Interviewer: A lone histidine sits on the helical site we are discussing, part of a HAMP domain-containing histidine kinase from a Chitinophagaceae bacterium.

The target sequence is: MKNMIAEQQTTSRLFQLVEQLVRSSQPSLTKSHSCVVNDIPEDLLVHTDQEMLSTVISGMLGIAITNAKDSCIRISATMNSNMVNLDLRDYNRFNSYSSASGLRHMQTLVSRIGGTLALVSRRQGEKTIALSFPCRQDAA

The starting nanobody is: QVQLVESGGGLVQPGRSLRLSCAASGYTSGFSFMAWYRQAPGKQRELVASIFSGRITLYADSVKGRFTISRDNGKNTVYLQMNSLKPEDTAVYYCNVFFDDYWGQGTQVTVSS

Predicted starting complex, target first:
């Protein structure tokens, strides 16, 4: 039986959390001649299990960067009605997020934070890894 | 490129234990998420266990309570402790860094009387 250790929810700035994860990915970005642009609003606060959220976002970055080739990857987020929507977008036509095993692993983990993860093609040549998860607003 | 070397398989009787090891090398972005899969003859490869961080692990229902995934962060090595082995655990076991689709040769585990 899988049991989670007690959840620890904290309030944090999503921008700063993502900046830290991007910095940790810099060697891989350099090798693939790619970069990440963090378009998350600097004042967006999230109240959630920070360890779990960091793990999920790190996995999304890993999927995107491992398949990156001369790419500019953009990360954005919005909050609507206690739901955070975080998109990781890639506009390079040579890039592919088609690793089924990586996505399957991430979807199982994402469900633990009550979220959903999808790979979508909103425009020709654009791939988006889209994460949605609940975040309590009344803790602000 | 990531290189994965599995070891520790063998022939054992039901109810016994084995410990598999996977050495991972060639990372450029640091240590990442790791998993064990298995593939029995004529079947598709299936996820057995995953380790995302020191405390965040996932297991297939068929192995919960019997198998334990762990890793040695100092050596980039992941382990699978397999207890109370059953004949249906017979398969080739593979480790994988889940961000890469490279697979090694795997290590054979055979559980039979």
């Amino acid at each position: 039986m899988k049991n989670m250790i007690a959840e620890q929810q904290t309030t944090s700035r999503l921008f700063q959390l993502v900046e830290q994860l991007v910095r940790s990915s810099q060697p891989s970005l350099t090798k693939s001649h790619s970069c990440v642009v963090n378009d998350i609003p600097e004042d967006l606060l999230v109240h959630t299990d920070q360890e779990m959220l960091s793990t999920v976002i790190s996995g999304m970055l890993g999927i995107a960067i491992t398949n990156a080739k001369d790419s500019c990857i953009r990360i954005s987020a919005t909050m609507n009605s206690n739901m955070v929507n975080l998109d990781l977008r890639d506009y390079n036509r040579f890039n592919s997020y088609s690793s089924a095993s990586g996505l399957r692993h991430m979807q199982t983990l994402v469900s633990r934070i009550g979220g959903t993860l999808a790979l979508v093609s909103r425009r020709q040549g654009e791939k988006t890894i889209a994460l949605s998860f609940p975040c309590r607003q009344d803790a602000a | 490129q990531v290189q994965l070397v599995e070891s520790g398989g063998g022939l054992v009787q039901p109810g016994r234990s084995l410990r598999l090891s996977c050495a991972a090398s060639g990372y450029t972005s640091g240590f990442s998420f790791m998993a064990w899969y298995r593939q029995a003859p004529g079947k598709q490869r299936e996820l057995v266990a995953s380790i995302f961080s020191g405390r965040i692990t996932l297991y297939a229902d068929s192995v919960k309570g019997r198998f334990t995934i762990s890793r040695d962060n100092g050596k980039n090595t992941v382990y699978l402790q397999m207890n109370s082995l059953k004949p249906e655990d017979t398969a080739v076991y593979y480790c994988n860094v889940f961000f890469d689709d490279y697979w090694g040769q795997g290590t054979q585990v055979t559980v039979s009387s």

How do they meet?

Designer: Every structure and binding effect here is a model's prediction, not an experimental finding. Numbering runs sequentially along each chain, without an antibody scheme. That histidine, target H105, hydrogen-bonds to binder S50 and lies against framework L47. The binder's CDR2 covers target E51, M52, T55 and L109, while CDR1 and CDR3 reach the stretch around G59.

Interviewer: In the binder's CDR2, F52 rests on target T55 and L109, and CDR3's D101 grazes target S99. Does F52Y+D101Y make it bind better?

Designer: No, predicted binding is far worse, with no reliable placement on the target. The hydroxyl added at 52 may fit a nonpolar spot poorly, but either replacement could be responsible. The starting design remains the parent, our best so far.

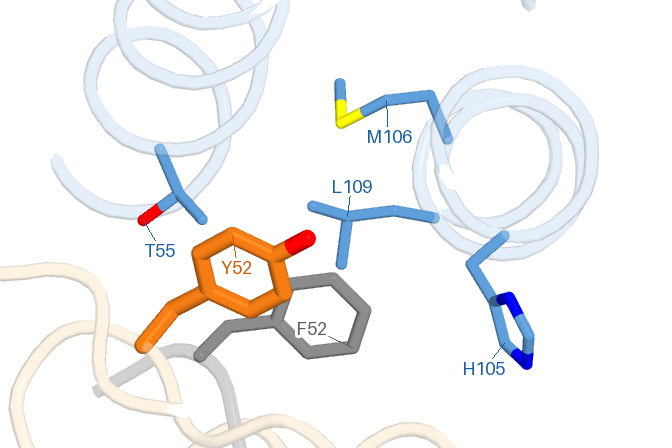
F52Y beside target T55, H105, M106 and L109, with the old side chain gray, the new one orange and target residues blue. These views use one predicted model apiece and draw its polar contacts as dashes; the discussion ignores those that don't recur across predictions.

Interviewer: In CDR3, F98 brushes target G102 and H105, and F99 lies over G59, G62 and I63. Does F98P+F99Y improve complementarity?

Designer: No, modelled binding worsens sharply, and the binding position becomes uncertain. Glycines let a ring lie close against a helix, perhaps leaving no room for tyrosine's hydroxyl, though the proline also alters the loop.

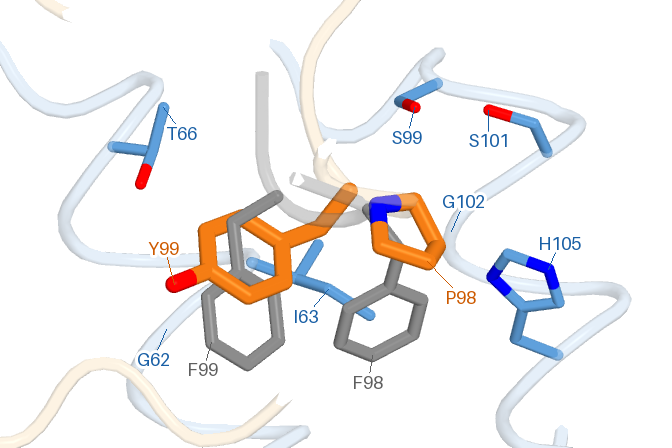
F98P+F99Y laid onto the parent's pose, near target G62, I63, G102 and H105.

Interviewer: CDR1's G30 has no steady contact, and CDR2's S53 hydrogen-bonds to target E51. True or false: G30P+S53T makes a weaker binder.

Designer: False, it is predicted to be stronger, and becomes the parent. P30 settles against target S24 and S25, while T53 gives up the E51 bond and just grazes T55. Proline may steady CDR1 as well as adding contact, though the replacements' shares are unknown.

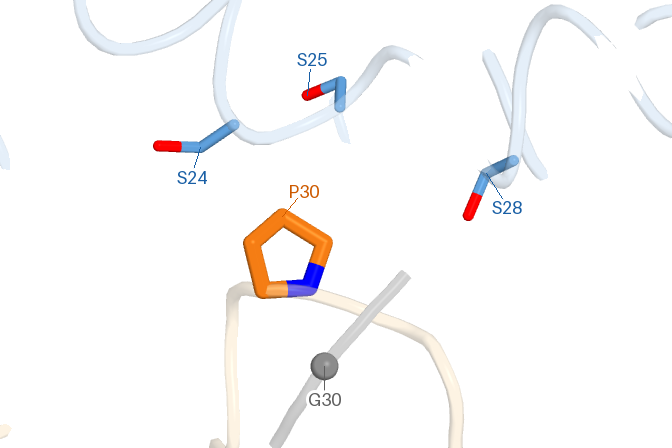
G30P with target S24, S25 and S28.

Interviewer: CDR2's L58 leans on target T108, and CDR3's N96 has no lasting contact. Does binding get worse or better with L58I+N96H?

Designer: Better, most likely, so both carry forward. I58 touches target L109 as well as T108, and H96 hydrogen-bonds to target S101. Binder F31 also reaches G62, while P30 leaves S24. Extra nonpolar packing and a new polar bond could both contribute.

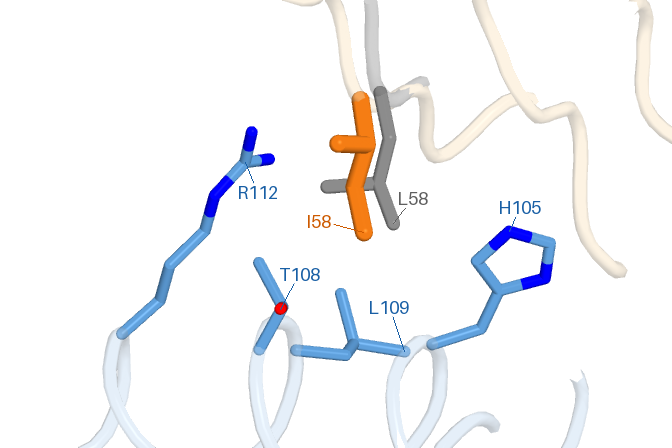
L58I with target H105, T108, L109 and R112.

Interviewer: CDR1's S29 skims target S28, G62 and T66, and F98 now rests on H105. Hypothetically, would S29F+F98P make binding worse or better?

Designer: Much worse, by prediction. F29 packs against target S28 and G62, and P98 keeps H105 while its backbone bonds to target S99. But binder F31 loses L61 and G62, so the new ring may be displacing its neighbor.

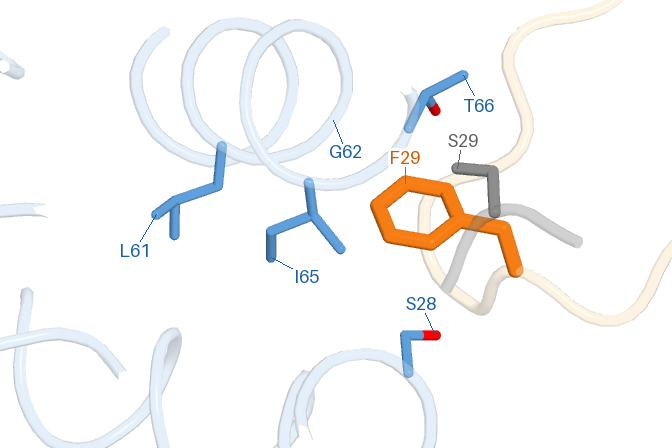
S29F with target S28, L61, G62, I65 and T66.

Interviewer: F52 contacts target T55, H105 and L109, and I58 contacts T108 and L109. Does F52M+I58L improve binding?

Designer: No, the model has it binding worse. The methionine keeps T55 and L109 but misses H105, and the leucine trades T108 for R112. Binder T57 loses its backbone bond to R112, and binder K64 comes near that like charge. The missing ring and the less favorable surroundings of R112 are both plausible costs.

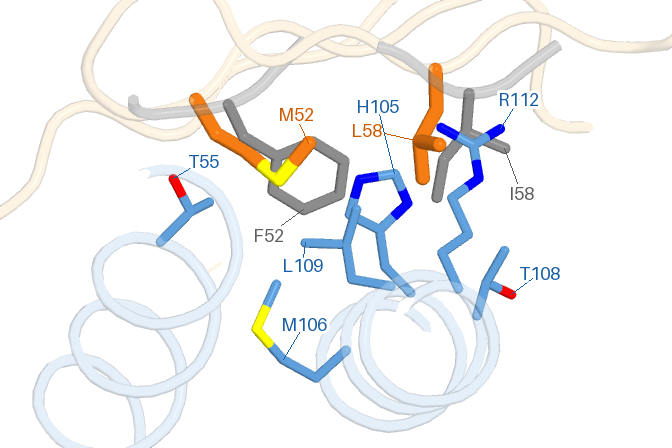
F52M+I58L with target T55, H105, T108, L109 and R112.

Interviewer: CDR1's F33 covers target S58, G59 and M106, and CDR2's G54 hardly reaches E51. Does F33P+G54Y give a better fit?

Designer: No, computed binding worsens greatly, and no dependable pose emerges. Losing the ring could leave a gap in this parent, but there are no contacts to show which replacement matters.

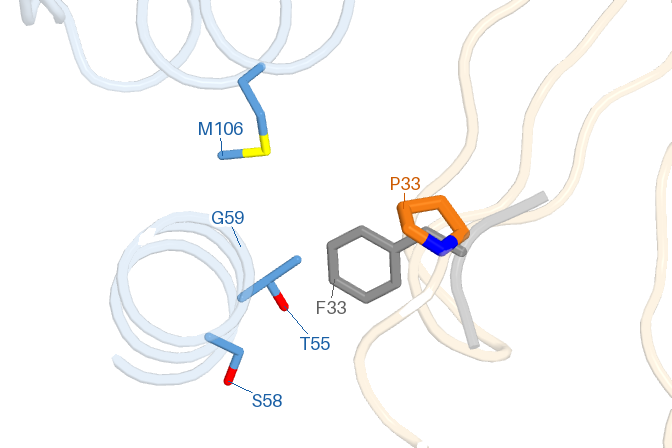
F33P with target T55, S58, G59 and M106.

Interviewer: Take that same F33, along with CDR3's D100, which brushes target T66. True or false: F33I+D100W weakens the binder.

Designer: True, it is predicted to be much weaker. I33 only skims target G102 and M106, W100 does no more at T66 than aspartate, and binder P30 loses S25. The variant seems to surrender packing and gain nothing from tryptophan's bulk.

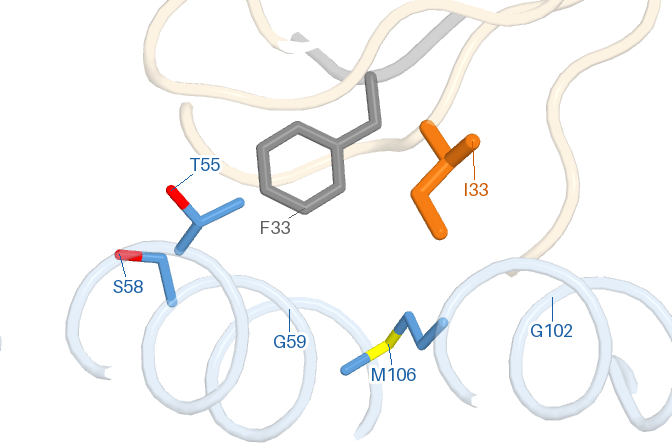
F33I with target T55, S58, G59, G102 and M106.

Interviewer: CDR1's A35 has no steady contact, and T53 now makes a backbone hydrogen bond to target T55. Is binding worse or better with A35I+T53I?

Designer: Far worse, most likely. I35 grazes target H105, and I53 grazes T55 and S58 without the bond. Binder F98 gains I63 and G102, but F31 loses L61 and G62, and I56 loses E51. The added bulk may shift how the binder sits.

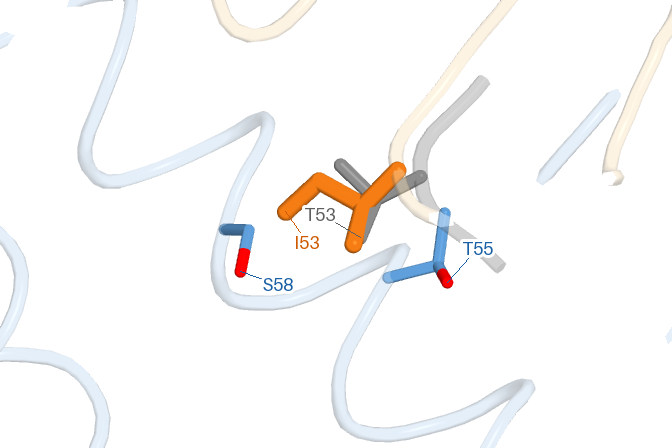
T53I with target T55 and S58.

Interviewer: F33 still lies on target S58, G59 and M106, and F98 on H105. Would F33P+F98P make binding worse or better?

Designer: Better, in the prediction, and this is the new parent. Both prolines pack against H105, and P98's backbone hydrogen-bonds to target S101 and the backbone of G102. Binder F52 gains M106 and T53 bonds to S58, although L47 leaves H105 and some peripheral packing goes. Each proline fares badly in the earlier pairings, so removing both rings together may be what lets the loops settle closer.

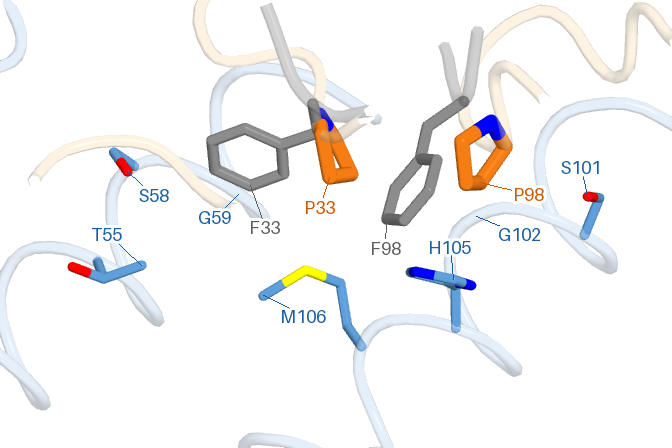
F33P+F98P with target S58, G59, S101, G102, H105 and M106.

Interviewer: P30 now touches target S28 and I65, and T53 bonds to T55 and S58. Does reverting them with P30G+T53S help binding?

Designer: No, predicted binding drops. G30 makes no stable contact, and S53 merely brushes T55. Binder S29 loses its bond to T66, and F31 loses S58 and L61, suggesting that the proline and threonine together help hold CDR1 in place.

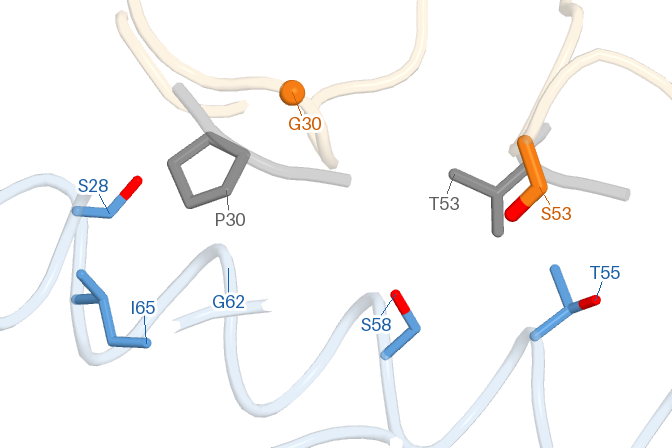
P30G+T53S with target S28, T55, S58, G62 and I65.

Interviewer: CDR1's F31 sits against target S24, S58 and L61, while F52 spans T55, H105, M106 and L109. Does F31L+F52V improve complementarity?

Designer: No, modelled binding is much worse, with no trustworthy pose. Both side chains stay nonpolar but shrink, so ring size and shape probably matter at one position or both.

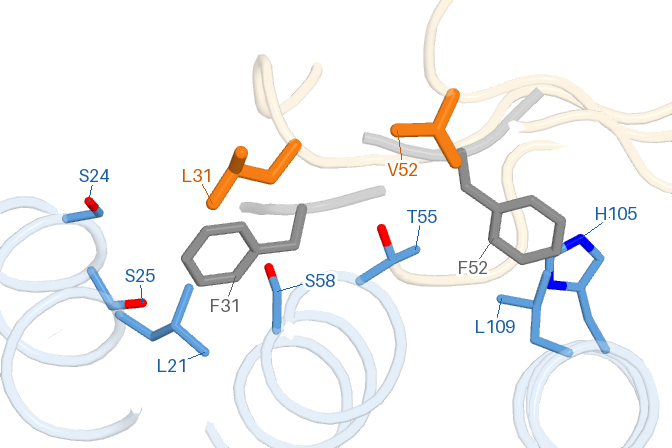
F31L+F52V with target S24, T55, S58, H105 and L109.

Interviewer: In CDR2, S50 bonds to and packs against target H105, and I56 covers E51, M52 and T55. True or false: S50T+I56P makes a weaker binder.

Designer: True, far weaker by prediction, and the complex cannot be placed with confidence. Threonine's methyl might crowd the histidine, or proline might distort CDR2.

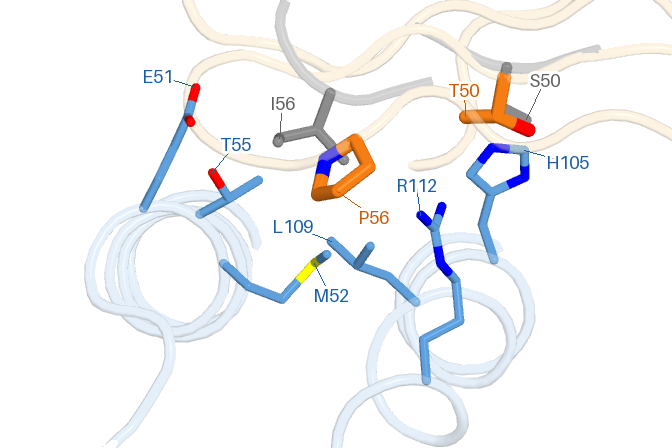
S50T+I56P laid onto the parent's pose, near target E51, M52, T55 and H105.

Interviewer: P98 bonds to target S101 and G102 and touches H105, while D100 skims target T66 and S98. Does binding get worse or better with P98F+D100N?

Designer: Much worse, most likely, without a convincing pose. Restoring the ring beside binder P33 may disrupt the close backbone approach, though the lost charge at 100 could also count.

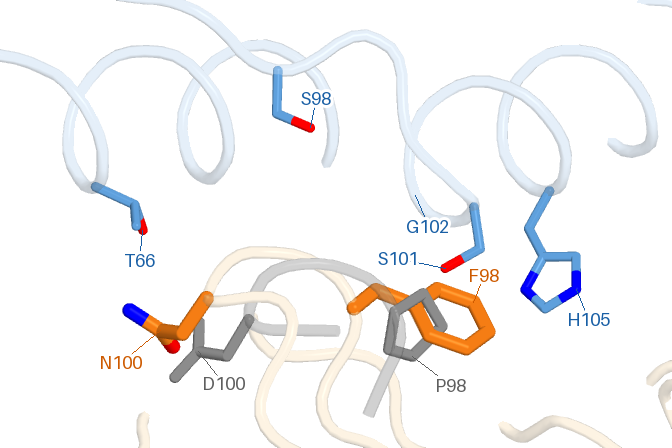
P98F+D100N with target T66, S98, S101, G102 and H105.

Interviewer: With P30 on target S28 and I65, and P98 at S101, G102 and H105, would P30G+P98G be worse or better?

Designer: Worse, by a large predicted margin. G30 loses its contacts, and G98 has only a backbone bond to target S99. Binder Y37 and L47 move onto H105, but F52 loses M106 and CDR1 loses T66 and L61. Smallness alone seems insufficient; proline probably supplies useful rigidity and packing.

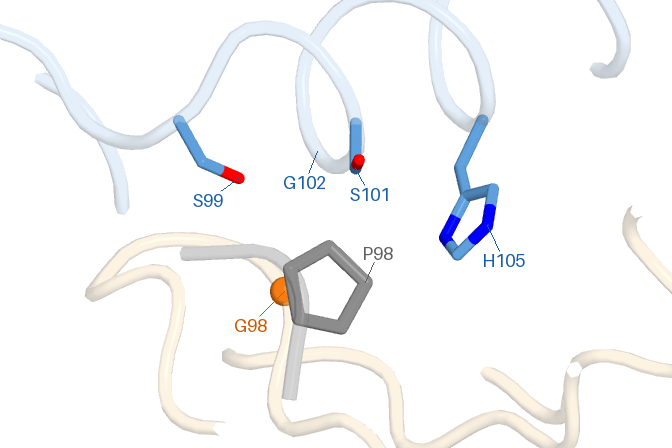
P98G with target S99, S101, G102 and H105.

Interviewer: F99 covers target G59, G62, I63, G102 and M106, and D101 hydrogen-bonds to target S101. Does F99L+D101N bind better?

Designer: No, it is expected to bind far worse. L99 keeps only G62 and I63, N101 loses the bond, and CDR1 contacts slip, despite a new salt bridge from binder R55 to target E51. Leucine probably cannot span both helices as the flat ring does, and asparagine may be a poorer partner for the serine.

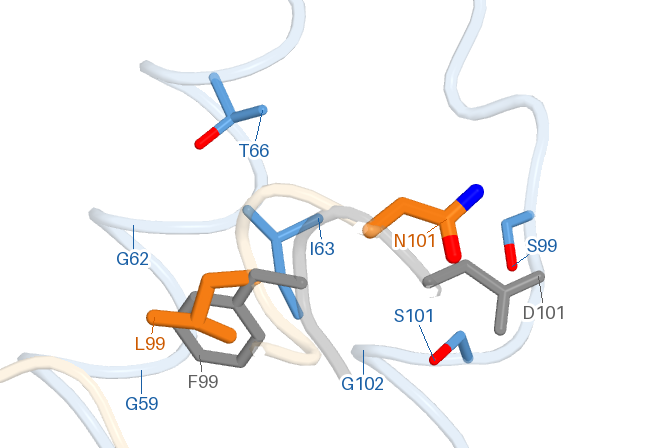
F99L+D101N with target G59, G62, I63, S101 and G102.

Interviewer: S29 now bonds to and packs against target T66, while G54 barely reaches E51. Does S29F+G54Y improve the fit?

Designer: Yes, predicted binding improves, and both are kept. F29 lies on target G62 and I65, binder T28 takes over T66, R55 forms a salt bridge with E51, and I56 reaches L109. Binder P30 loses S28 and I65, and F31 loses S58. Y54 has no steady contact, so any contribution is probably indirect. Both replacements appear in earlier poor variants, so their partners and parent seem to matter.

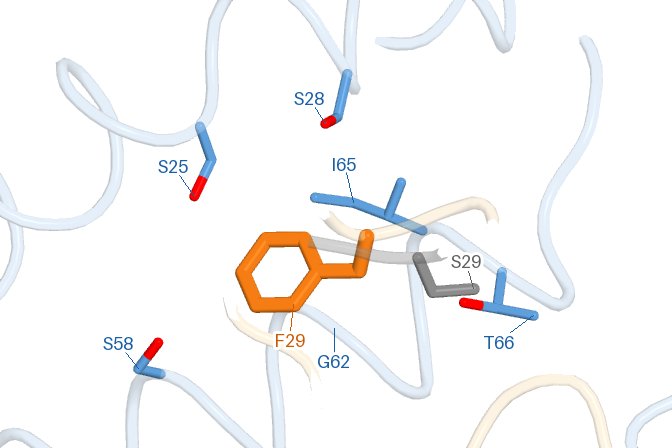
S29F with target S28, G62, I65 and T66.

Interviewer: Which design comes out best overall?

Designer: That one, carrying S29F+G30P+F33P+S53T+G54Y+L58I+N96H+F98P. Its predicted binding is far better than the start's, with a confidently modelled interface.

Its sequence is: QVQLVESGGGLVQPGRSLRLSCAASGYTFPFSPMAWYRQAPGKQRELVASIFTYRITIYADSVKGRFTISRDNGKNTVYLQMNSLKPEDTAVYYCHVPFDDYWGQGTQVTVSS

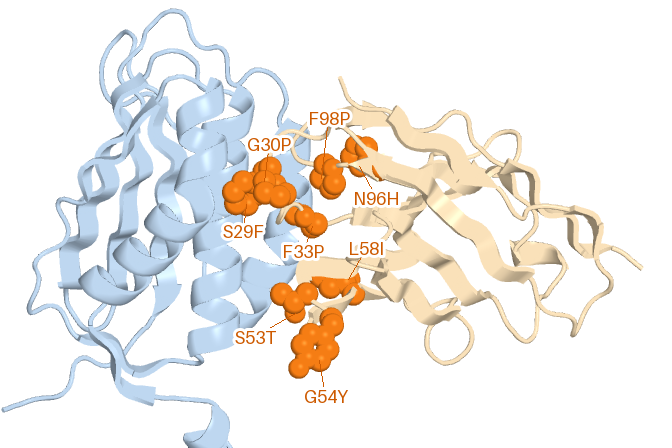
The final complex, with the target pale blue, the binder pale orange and side chains that differ from the start as orange spheres.

Interviewer: So what does this target want from a binder?

Designer: The predictions favor compact residues around target H105: serine at binder position 50 and prolines together at 33 and 98. They favor phenylalanine at 52 over target T55, M106 and L109, and at 99 across the glycine-rich surface, with further rings at 29 and 31. Isoleucines at 56 and 58 extend the packing, and P30 with T53 appears to support the loops. For polar contacts, they favor binder H96 and D101 at target S101, and binder R55 at target E51.

They disfavor variants that shrink the rings at 31, 52 or 99, add a hydroxyl at 52 or 99, or put glycine at 30 or 98. Because every replacement comes paired with another, these preferences belong to combinations, and they can change with the surrounding loops.